# Shaping a minibinder against dynein light chain roadblock

The target is the eukaryotic dynein light chain roadblock: MAEVEETLKRIQAHKGVVATMVVNAEGIPIRTTLDNSTTVHYTGLLHQLTMKARSTVRDIDPQNDLTFLRIRSKKHEIMVAPDKEYLLIVIQNPSE

The starting minibinder has 81 residues: MIKLKDPSLGLIADAIPKSENGKERRHYLSGIDVVRDENGEIIEAALRLRIIDGDDVYDIDLWFPVTEENKEAIEKLLEEQ

Structure prediction before any mutation:
């Protein structure tokens, strides 16, 4: 947890970062910079998406695993990085 | 050879909520990207999935390490794009 908090502080200092969230293995948000309803919406979708993406990578090569996931749209760029049992989620402006 | 089955890509696309239209959503593998080390060796790769849902376009990059088991297949995919 302390290492995650240090990482979050460095990320939140970057220009263009809109939000950060941390989700545990059960899909429960344990850290967020957003309000509760927005957090639950993003983390639920991103947890499900990440699980499917990890499964896809392992189907290609069972000895491999997803390093991180980047979702780009016109409005936002979302980065999801699995770290052991946690997911680190960062939302930033697409110009970054 | 790395070959993503369409059902696997469909499962990823289904995790994104569909638009109000409920019209047919499309997805395809749109590319591959890589990270190289100081020696020029590929150490990570991304498969890019593009999803088109009406006016909404999403690009999803799935990043994973390059290993001896998958390096040749990744290099082949790079040559093909």
């Amino acid at each position: 947890m302390a290492e995650v908090e240090e990482t979050l502080k460095r990320i939140q200092a970057h220009k263009g970062v809109v939000a950060t969230m941390v989700v545990n293995a059960e899909g429960i948000p344990i850290r967020t910079t957003l309000d509760n309803s927005t957090t639950v919406h993003y983390t639920g979708l991103l947890h499900q998406l990440t699980m499917k993406a990890r499964s896809t990578v392992r189907d290609i090569d069972p000895q491999n695993d997803l390093t991180f996931l980047r979702i780009r749209s016109k409005k936002h760029e979302i980065m999801v990085a699995p770290d052991k049992e946690y997911l680190l989620i960062v939302i930033q402006n697409p110009s970054e | 050879m790395i070959k993503l089955k369409d059902p696997s890509l469909g499962l990823i696309a289904d995790a994104i909520p569909k638009s109000e239209n409920g019209k047919e959503r499309r997805h395809y593998l749109s590319g591959i990207d890589v990270v190289r080390d100081e020696n020029g060796e590929i150490i990570e790769a991304a498969l890019r999935l593009r999803i088109i849902d009406g006016d909404d376009v999403y690009d999803i990059d799935l990043w994973f390490p390059v290993t001896e088991e998958n390096k040749e297949a990744i290099e082949k995919l790079l040559e093909e794009q």

Every structure and outcome here comes from comparing computed models, and none has been measured.

## The loop after helix 1 and the binder's strands

Where does a mutant with P17Y and R48E land relative to the starting design? Far below it, by prediction. Binder Pro17, in a loop, originally rests against target Leu45, while Arg48 on binder strand 2 lies near the like charge of target Arg72. Glutamate might ease that repulsion, but the mutant cannot be reliably placed on the target, and neither swap can be singled out.

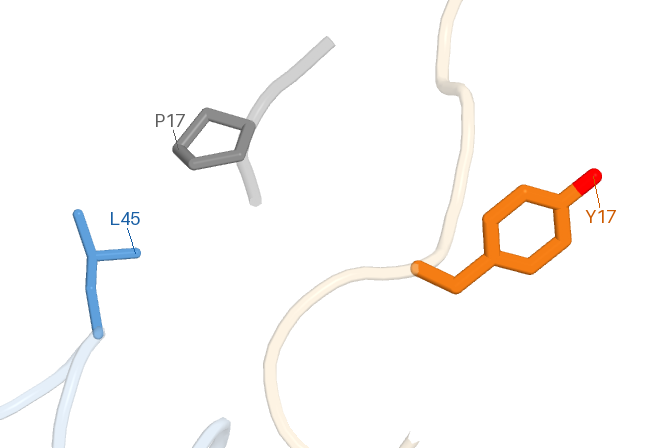
P17Y near target Leu45, overlaid on the earlier pose, with the old side chain gray, the new one orange and target residues blue. The close-ups each come from a single predicted structure, whose polar contacts are dashed; some don't hold up in repeat predictions, and the text doesn't count them.

Suppose F64V is introduced on binder strand 3: what happens to binding? It is predicted to weaken sharply. Binder Phe64 lies against target Val57 and Asn64, and with valine no dependable complex emerges. The short, branched side chain probably cannot fill the space that the ring occupies.

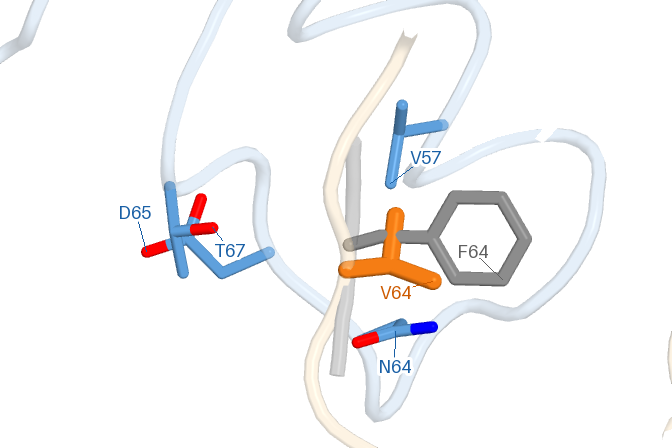
F64V with target Val57, Asn64, Asp65 and Thr67.

Do L4M and L62V make a better, worse or equivalent binder? A far worse one, as modelled. Binder Leu4, in a loop, only grazes target Ile60, whereas Leu62 on strand 3 nestles among target Ala53, Thr56, Leu66 and Leu69. The mutant has no convincing bound arrangement. Shrinking the well-surrounded leucine is the likelier cause, though the swaps come together.

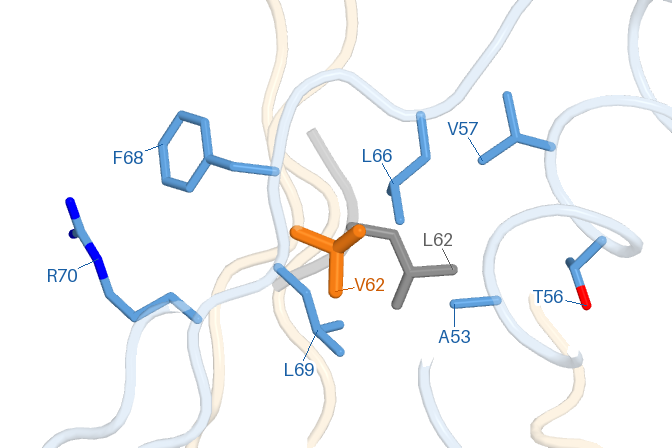
L62V overlaid on the earlier pose, among target Ala53, Thr56, Leu66 and Leu69.

Should L11Q with L62I be avoided? No, predicted binding improves, and both swaps enter the best design so far. Position 11 on binder helix 1 skims target Lys52 before and after. Binder Ile62 keeps only target Leu69 of leucine's partners, while binder Met1 and Pro65 gain packing against target Ile60 and Asn64, respectively. The binder may settle a little differently, but the contacts do not clearly explain the gain.

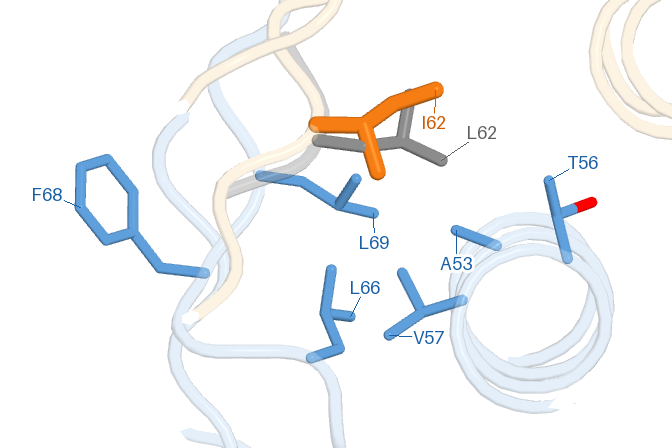
L62I with target Ala53, Thr56, Leu66 and Leu69.

Where does the mutant with I16Y and F64Y stand against the best design so far? It is computed to fall far below. Binder Ile16, in a loop, has no lasting target contact, and Phe64 leans on target Val57. With the tyrosines, the binder finds no trustworthy placement. A hydroxyl may be unwelcome beside that nonpolar valine, though added bulk at 16 could also matter.

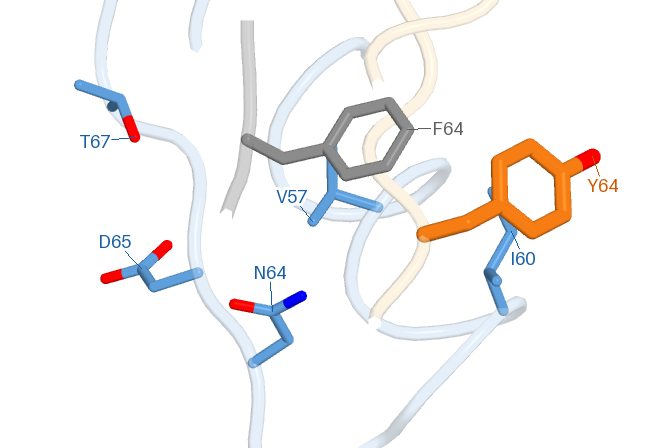
F64Y overlaid on the earlier pose, near target Val57, Ile60 and Asn64.

What happens if F64M and P65K go in together on strand 3? Binding is expected to improve, and this becomes the best design so far. Binder Met64 keeps target Val57 and also reaches target Ile60, perhaps because a flexible nonpolar chain fits this helix surface well. Binder Lys65 loses proline's packing against target Asn64 but keeps the backbone hydrogen bond to it. Binder Trp63 adds a backbone hydrogen bond to target Thr67, while binder Met1 leaves target Ile60. The credit belongs to the pair.

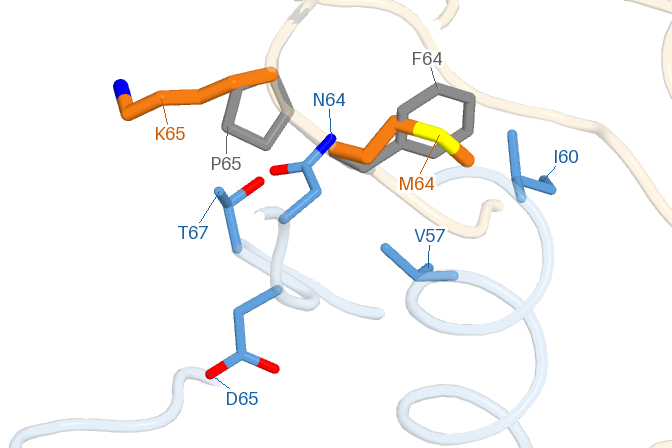
F64M and P65K with target Val57, Ile60, Asn64 and Thr67.

## Along the paired strands

Is a mutant with Y58E and I62Y better, worse or equivalent? Far worse, by prediction. On binder strand 3, Tyr58 meets target Ser73 and Ile62 meets target Leu69, but the mutant yields no credible complex. Tyrosine may be too large at 62, and glutamate removes the aromatic surface at 58. Either could be responsible.

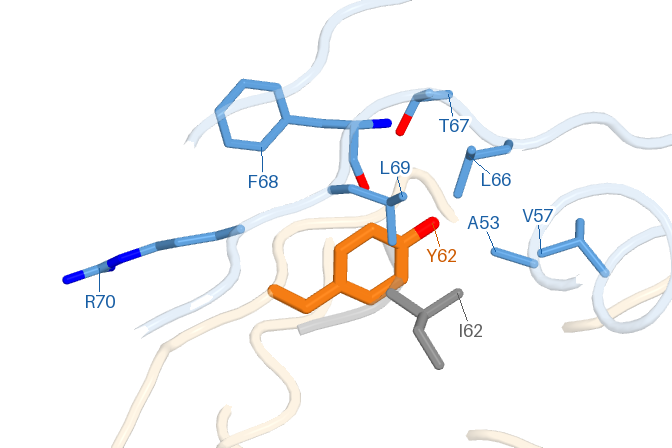
I62Y overlaid on the earlier pose, near target Ala53, Val57, Leu66 and Leu69.

Is D59W with N70M a combination to avoid? Yes, modelled binding drops. Binder position 59 keeps its backbone pairing with target Arg72, and tryptophan adds packing against that arginine. Position 70 on binder helix 2 only brushes target Ile60, Asp61 and Asn64 either way. A hydrogen bond and a salt bridge appear elsewhere, but binder Glu69 trades its packing against target Asp61 for a close approach of like charges, which may offset those gains.

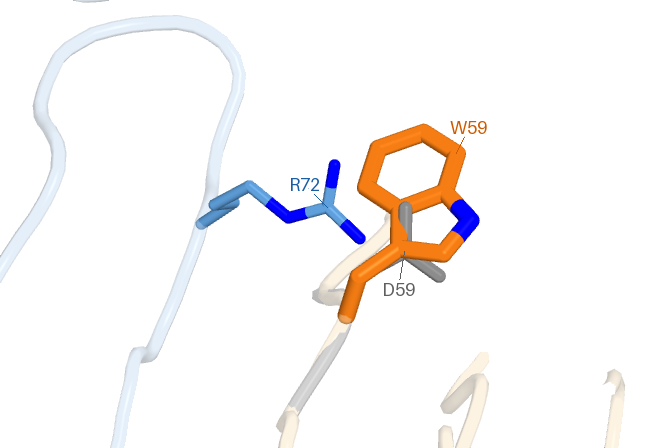
D59W beside target Arg72.

Where do M64V and K65R leave the binder relative to the best design so far? Far below it in the predictions. Binder Val64 still touches target Val57 but loses methionine's contact with target Ile60, while binder Arg65 preserves the backbone bond to target Asn64. Among shifts elsewhere, binder Arg48 nears the like charge of target Arg70. Since F64V alone also fares badly, inadequate reach at 64 is the likeliest explanation.

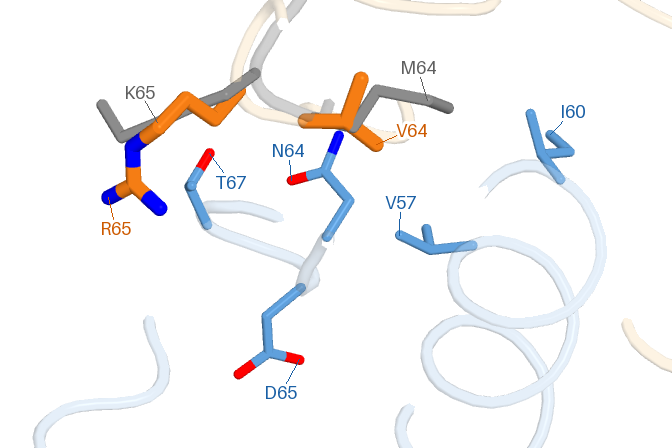
M64V and K65R with target Val57, Ile60 and Asn64.

Suppose the binder takes W63F and K65P: how does binding respond? It is predicted to weaken. Binder Phe63 keeps the backbone pairing with target Thr67 and Phe68, and its ring meets target Arg70 as well as Phe68, but tryptophan's additional backbone bond to Thr67 is gone. Binder Pro65 regains packing against target Asn64. Target Arg70 acquires both a salt bridge to binder Asp61 and a like-charged neighbour in binder Arg48. These mixed changes point to no single cause.

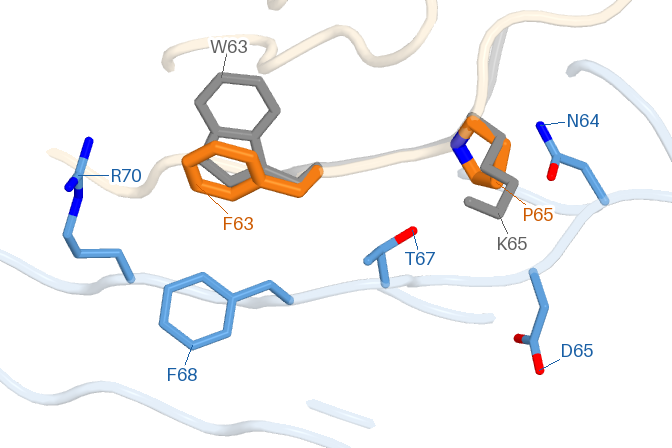
W63F and K65P with target Asn64, Thr67, Phe68 and Arg70.

## Against the target's helix

Do P17L and M64Y give a better binder, a worse one or an equivalent? A worse one, as computed. Binder Leu17 contacts target Ile71 in place of Leu45, and binder Tyr64 keeps target Val57 but exchanges Ile60 for Asn64. Helix 1 seems to shift, with binder Ile12 leaving target Ala53 and Thr56 for Leu49. Both mutants with Tyr64 have lost ground, though neither isolates it.

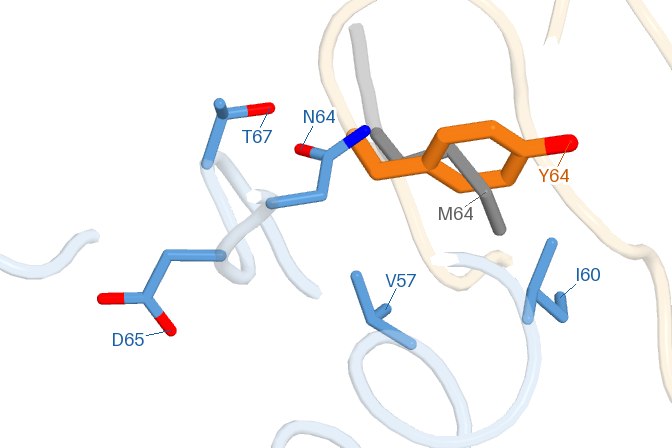
M64Y with target Val57, Ile60 and Asn64.

Should A15M be avoided? Yes, predicted binding falls. On binder helix 1, methionine touches the same target residues as alanine: Gln48, Leu49 and Lys52. Binder Asp61 gains a salt bridge to target Arg70, but binder Ile62 loses target Leu69. The longer side chain may act as a wedge, loosening the fit nearby without finding new partners.

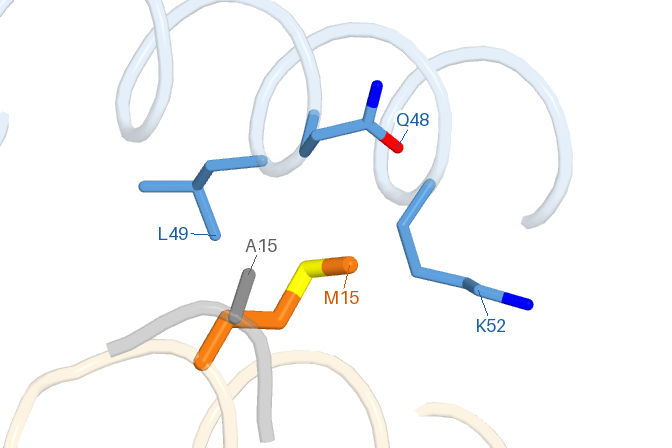
A15M with target Gln48, Leu49 and Lys52.

Where does the mutant with S8T and I12W rank beside the best design so far? Far lower, as modelled. On binder helix 1, Ser8 sits against target Thr56, and Ile12 fits among target Lys52, Ala53 and Thr56. The mutant has no reliable docking arrangement. Tryptophan plausibly overcrowds the space between the helices, although threonine's branching may contribute.

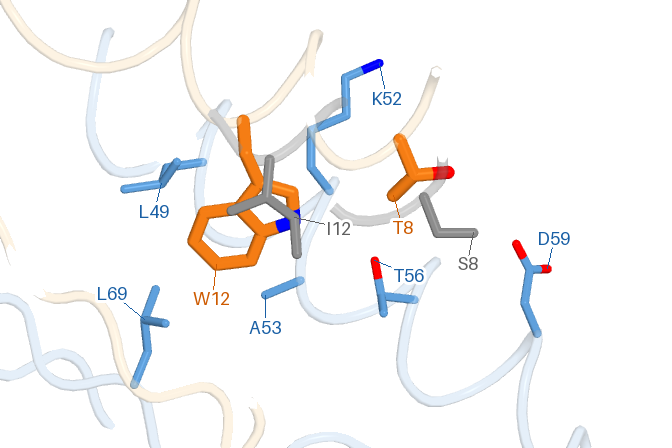
I12W and S8T with target Lys52, Ala53, Thr56 and Asp59.

## Beside the target's strand

What would Y58R alone do to binding? It is expected to weaken it greatly. Binder Tyr58 lies against target Ser73, and with arginine the model cannot settle on a complex. A positive charge near target Arg72 and Lys74 may be unfavorable. Yet the mutant containing Y58E also fares badly, so loss of the ring is the simpler shared explanation.

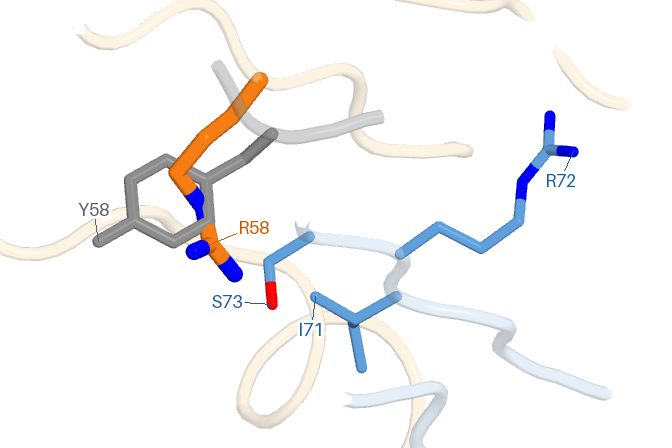
Y58R overlaid on the earlier pose, with target Ile71, Arg72 and Ser73.

Is the binder better, worse or equivalent with D61N and I62V? Far worse, by prediction. Binder Asp61 pairs its backbone with target Arg70, and binder Ile62 touches target Leu69; the mutant's placement is too uncertain to read. Asparagine removes a negative charge near the target's arginines, and valine trims nonpolar bulk. The echo of L62V casts suspicion on valine, though it is never tested alone here.

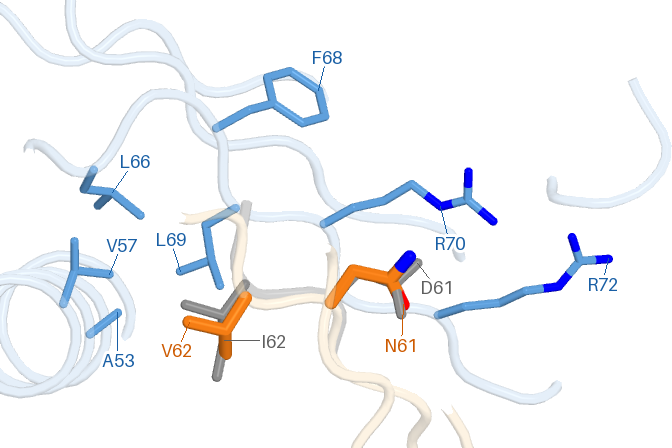
D61N and I62V with target Leu66, Leu69, Arg70 and Arg72.

## Around target Ile60 and along its helix

Does I2R need to be avoided? Not necessarily: predicted binding is about the same, and the swap is not carried forward. Binder Ile2, in a loop, rests on target Ile60, whereas arginine makes no persistent contact. This touch from the binder's tip appears dispensable.

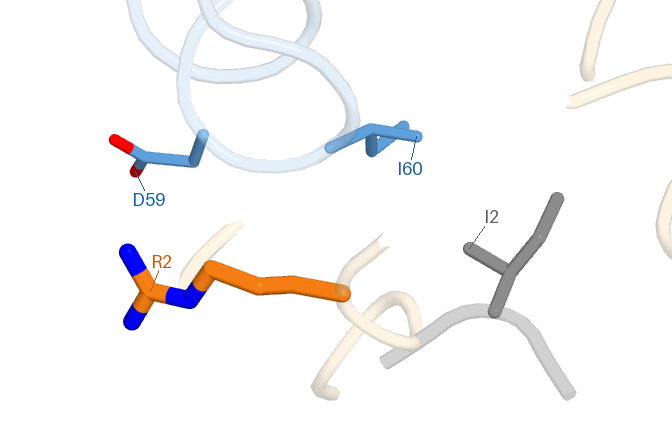
I2R near target Asp59 and Ile60, with the old binder overlaid on the new pose.

Where does the A73L mutant land relative to the best design so far? Above it in the predictions, so the swap is kept. Ala73 on binder helix 2 has no steady partner, but leucine reaches target Ile60, probably extending the nonpolar patch that binder Met64 covers. Binder Ser8 also gains a hydrogen bond to target Asp59, and binder Asp61 a salt bridge to target Arg72. Here a single swap earns the credit.

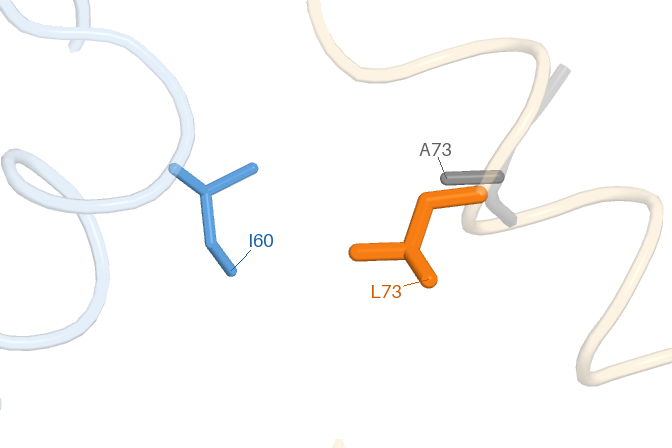
A73L beside target Ile60.

Suppose S8Q and A15V are introduced on helix 1: what happens to binding? Little change is predicted, and the best design so far stands. Binder Gln8 keeps the hydrogen bond to target Asp59 but loses Thr56, while binder Val15 adds target Leu45 to Gln48 and Leu49. Binder Ile62 gains target Ala53 as binder Ile12 loses target Thr56, so the changes may simply cancel.

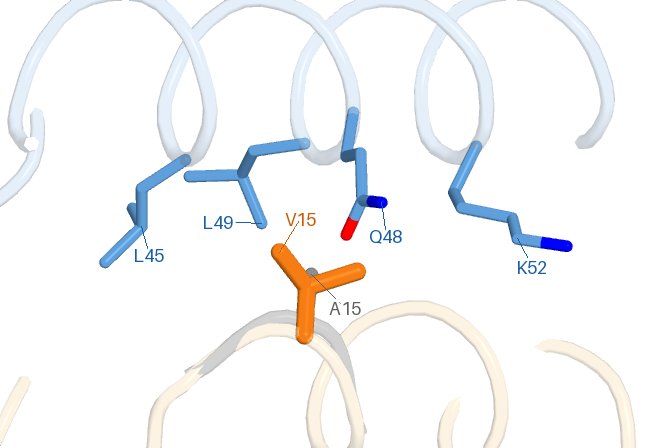
A15V with target Leu45, Gln48, Leu49 and Lys52.

## The whole interface

The best design overall carries L11Q, L62I, F64M, P65K and A73L, and is predicted to bind far better than the start: MIKLKDPSLGQIADAIPKSENGKERRHYLSGIDVVRDENGEIIEAALRLRIIDGDDVYDIDIWMKVTEENKELIEKLLEEQ

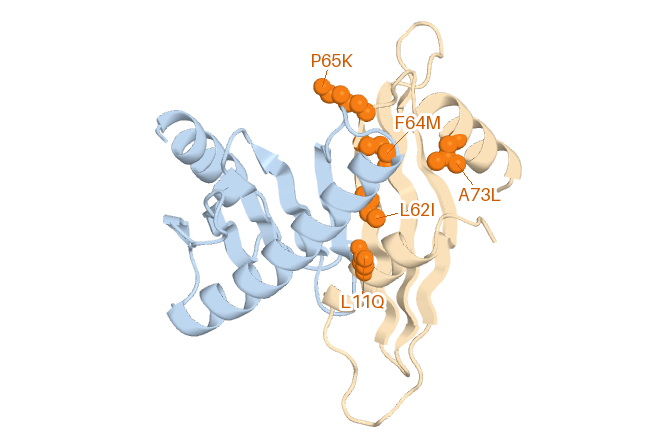
The final complex, with the target pale blue, the binder pale orange and side chains that differ from the start as orange spheres.

The predictions favor a binder whose strand 3 pairs with the target's strand, through backbone bonds from binder positions 59, 61 and 63 to target Arg72, Arg70, Phe68 and Thr67. Along that binder strand, they favor keeping the aromatic Tyr58 and Trp63, the nonpolar Ile60, and the acidic Asp61 near the target's arginines. Position 62 appears to suit isoleucine or leucine.

Against the target's helix, they favor nonpolar side chains of the right reach: binder Met64, introduced with Lys65, over target Val57 and Ile60, and binder Leu73 on that same isoleucine. On binder helix 1, Ile12 and a small residue at 15 fit well, with Pro17 just beyond.

The clearest things to avoid in the binder are valine at 64, arginine at 58 and methionine at 15, each of which lowers predicted binding by itself. Valine or tyrosine at 62, tyrosine at 64 and tryptophan at 12 also look unfavorable, though that evidence comes only from paired swaps.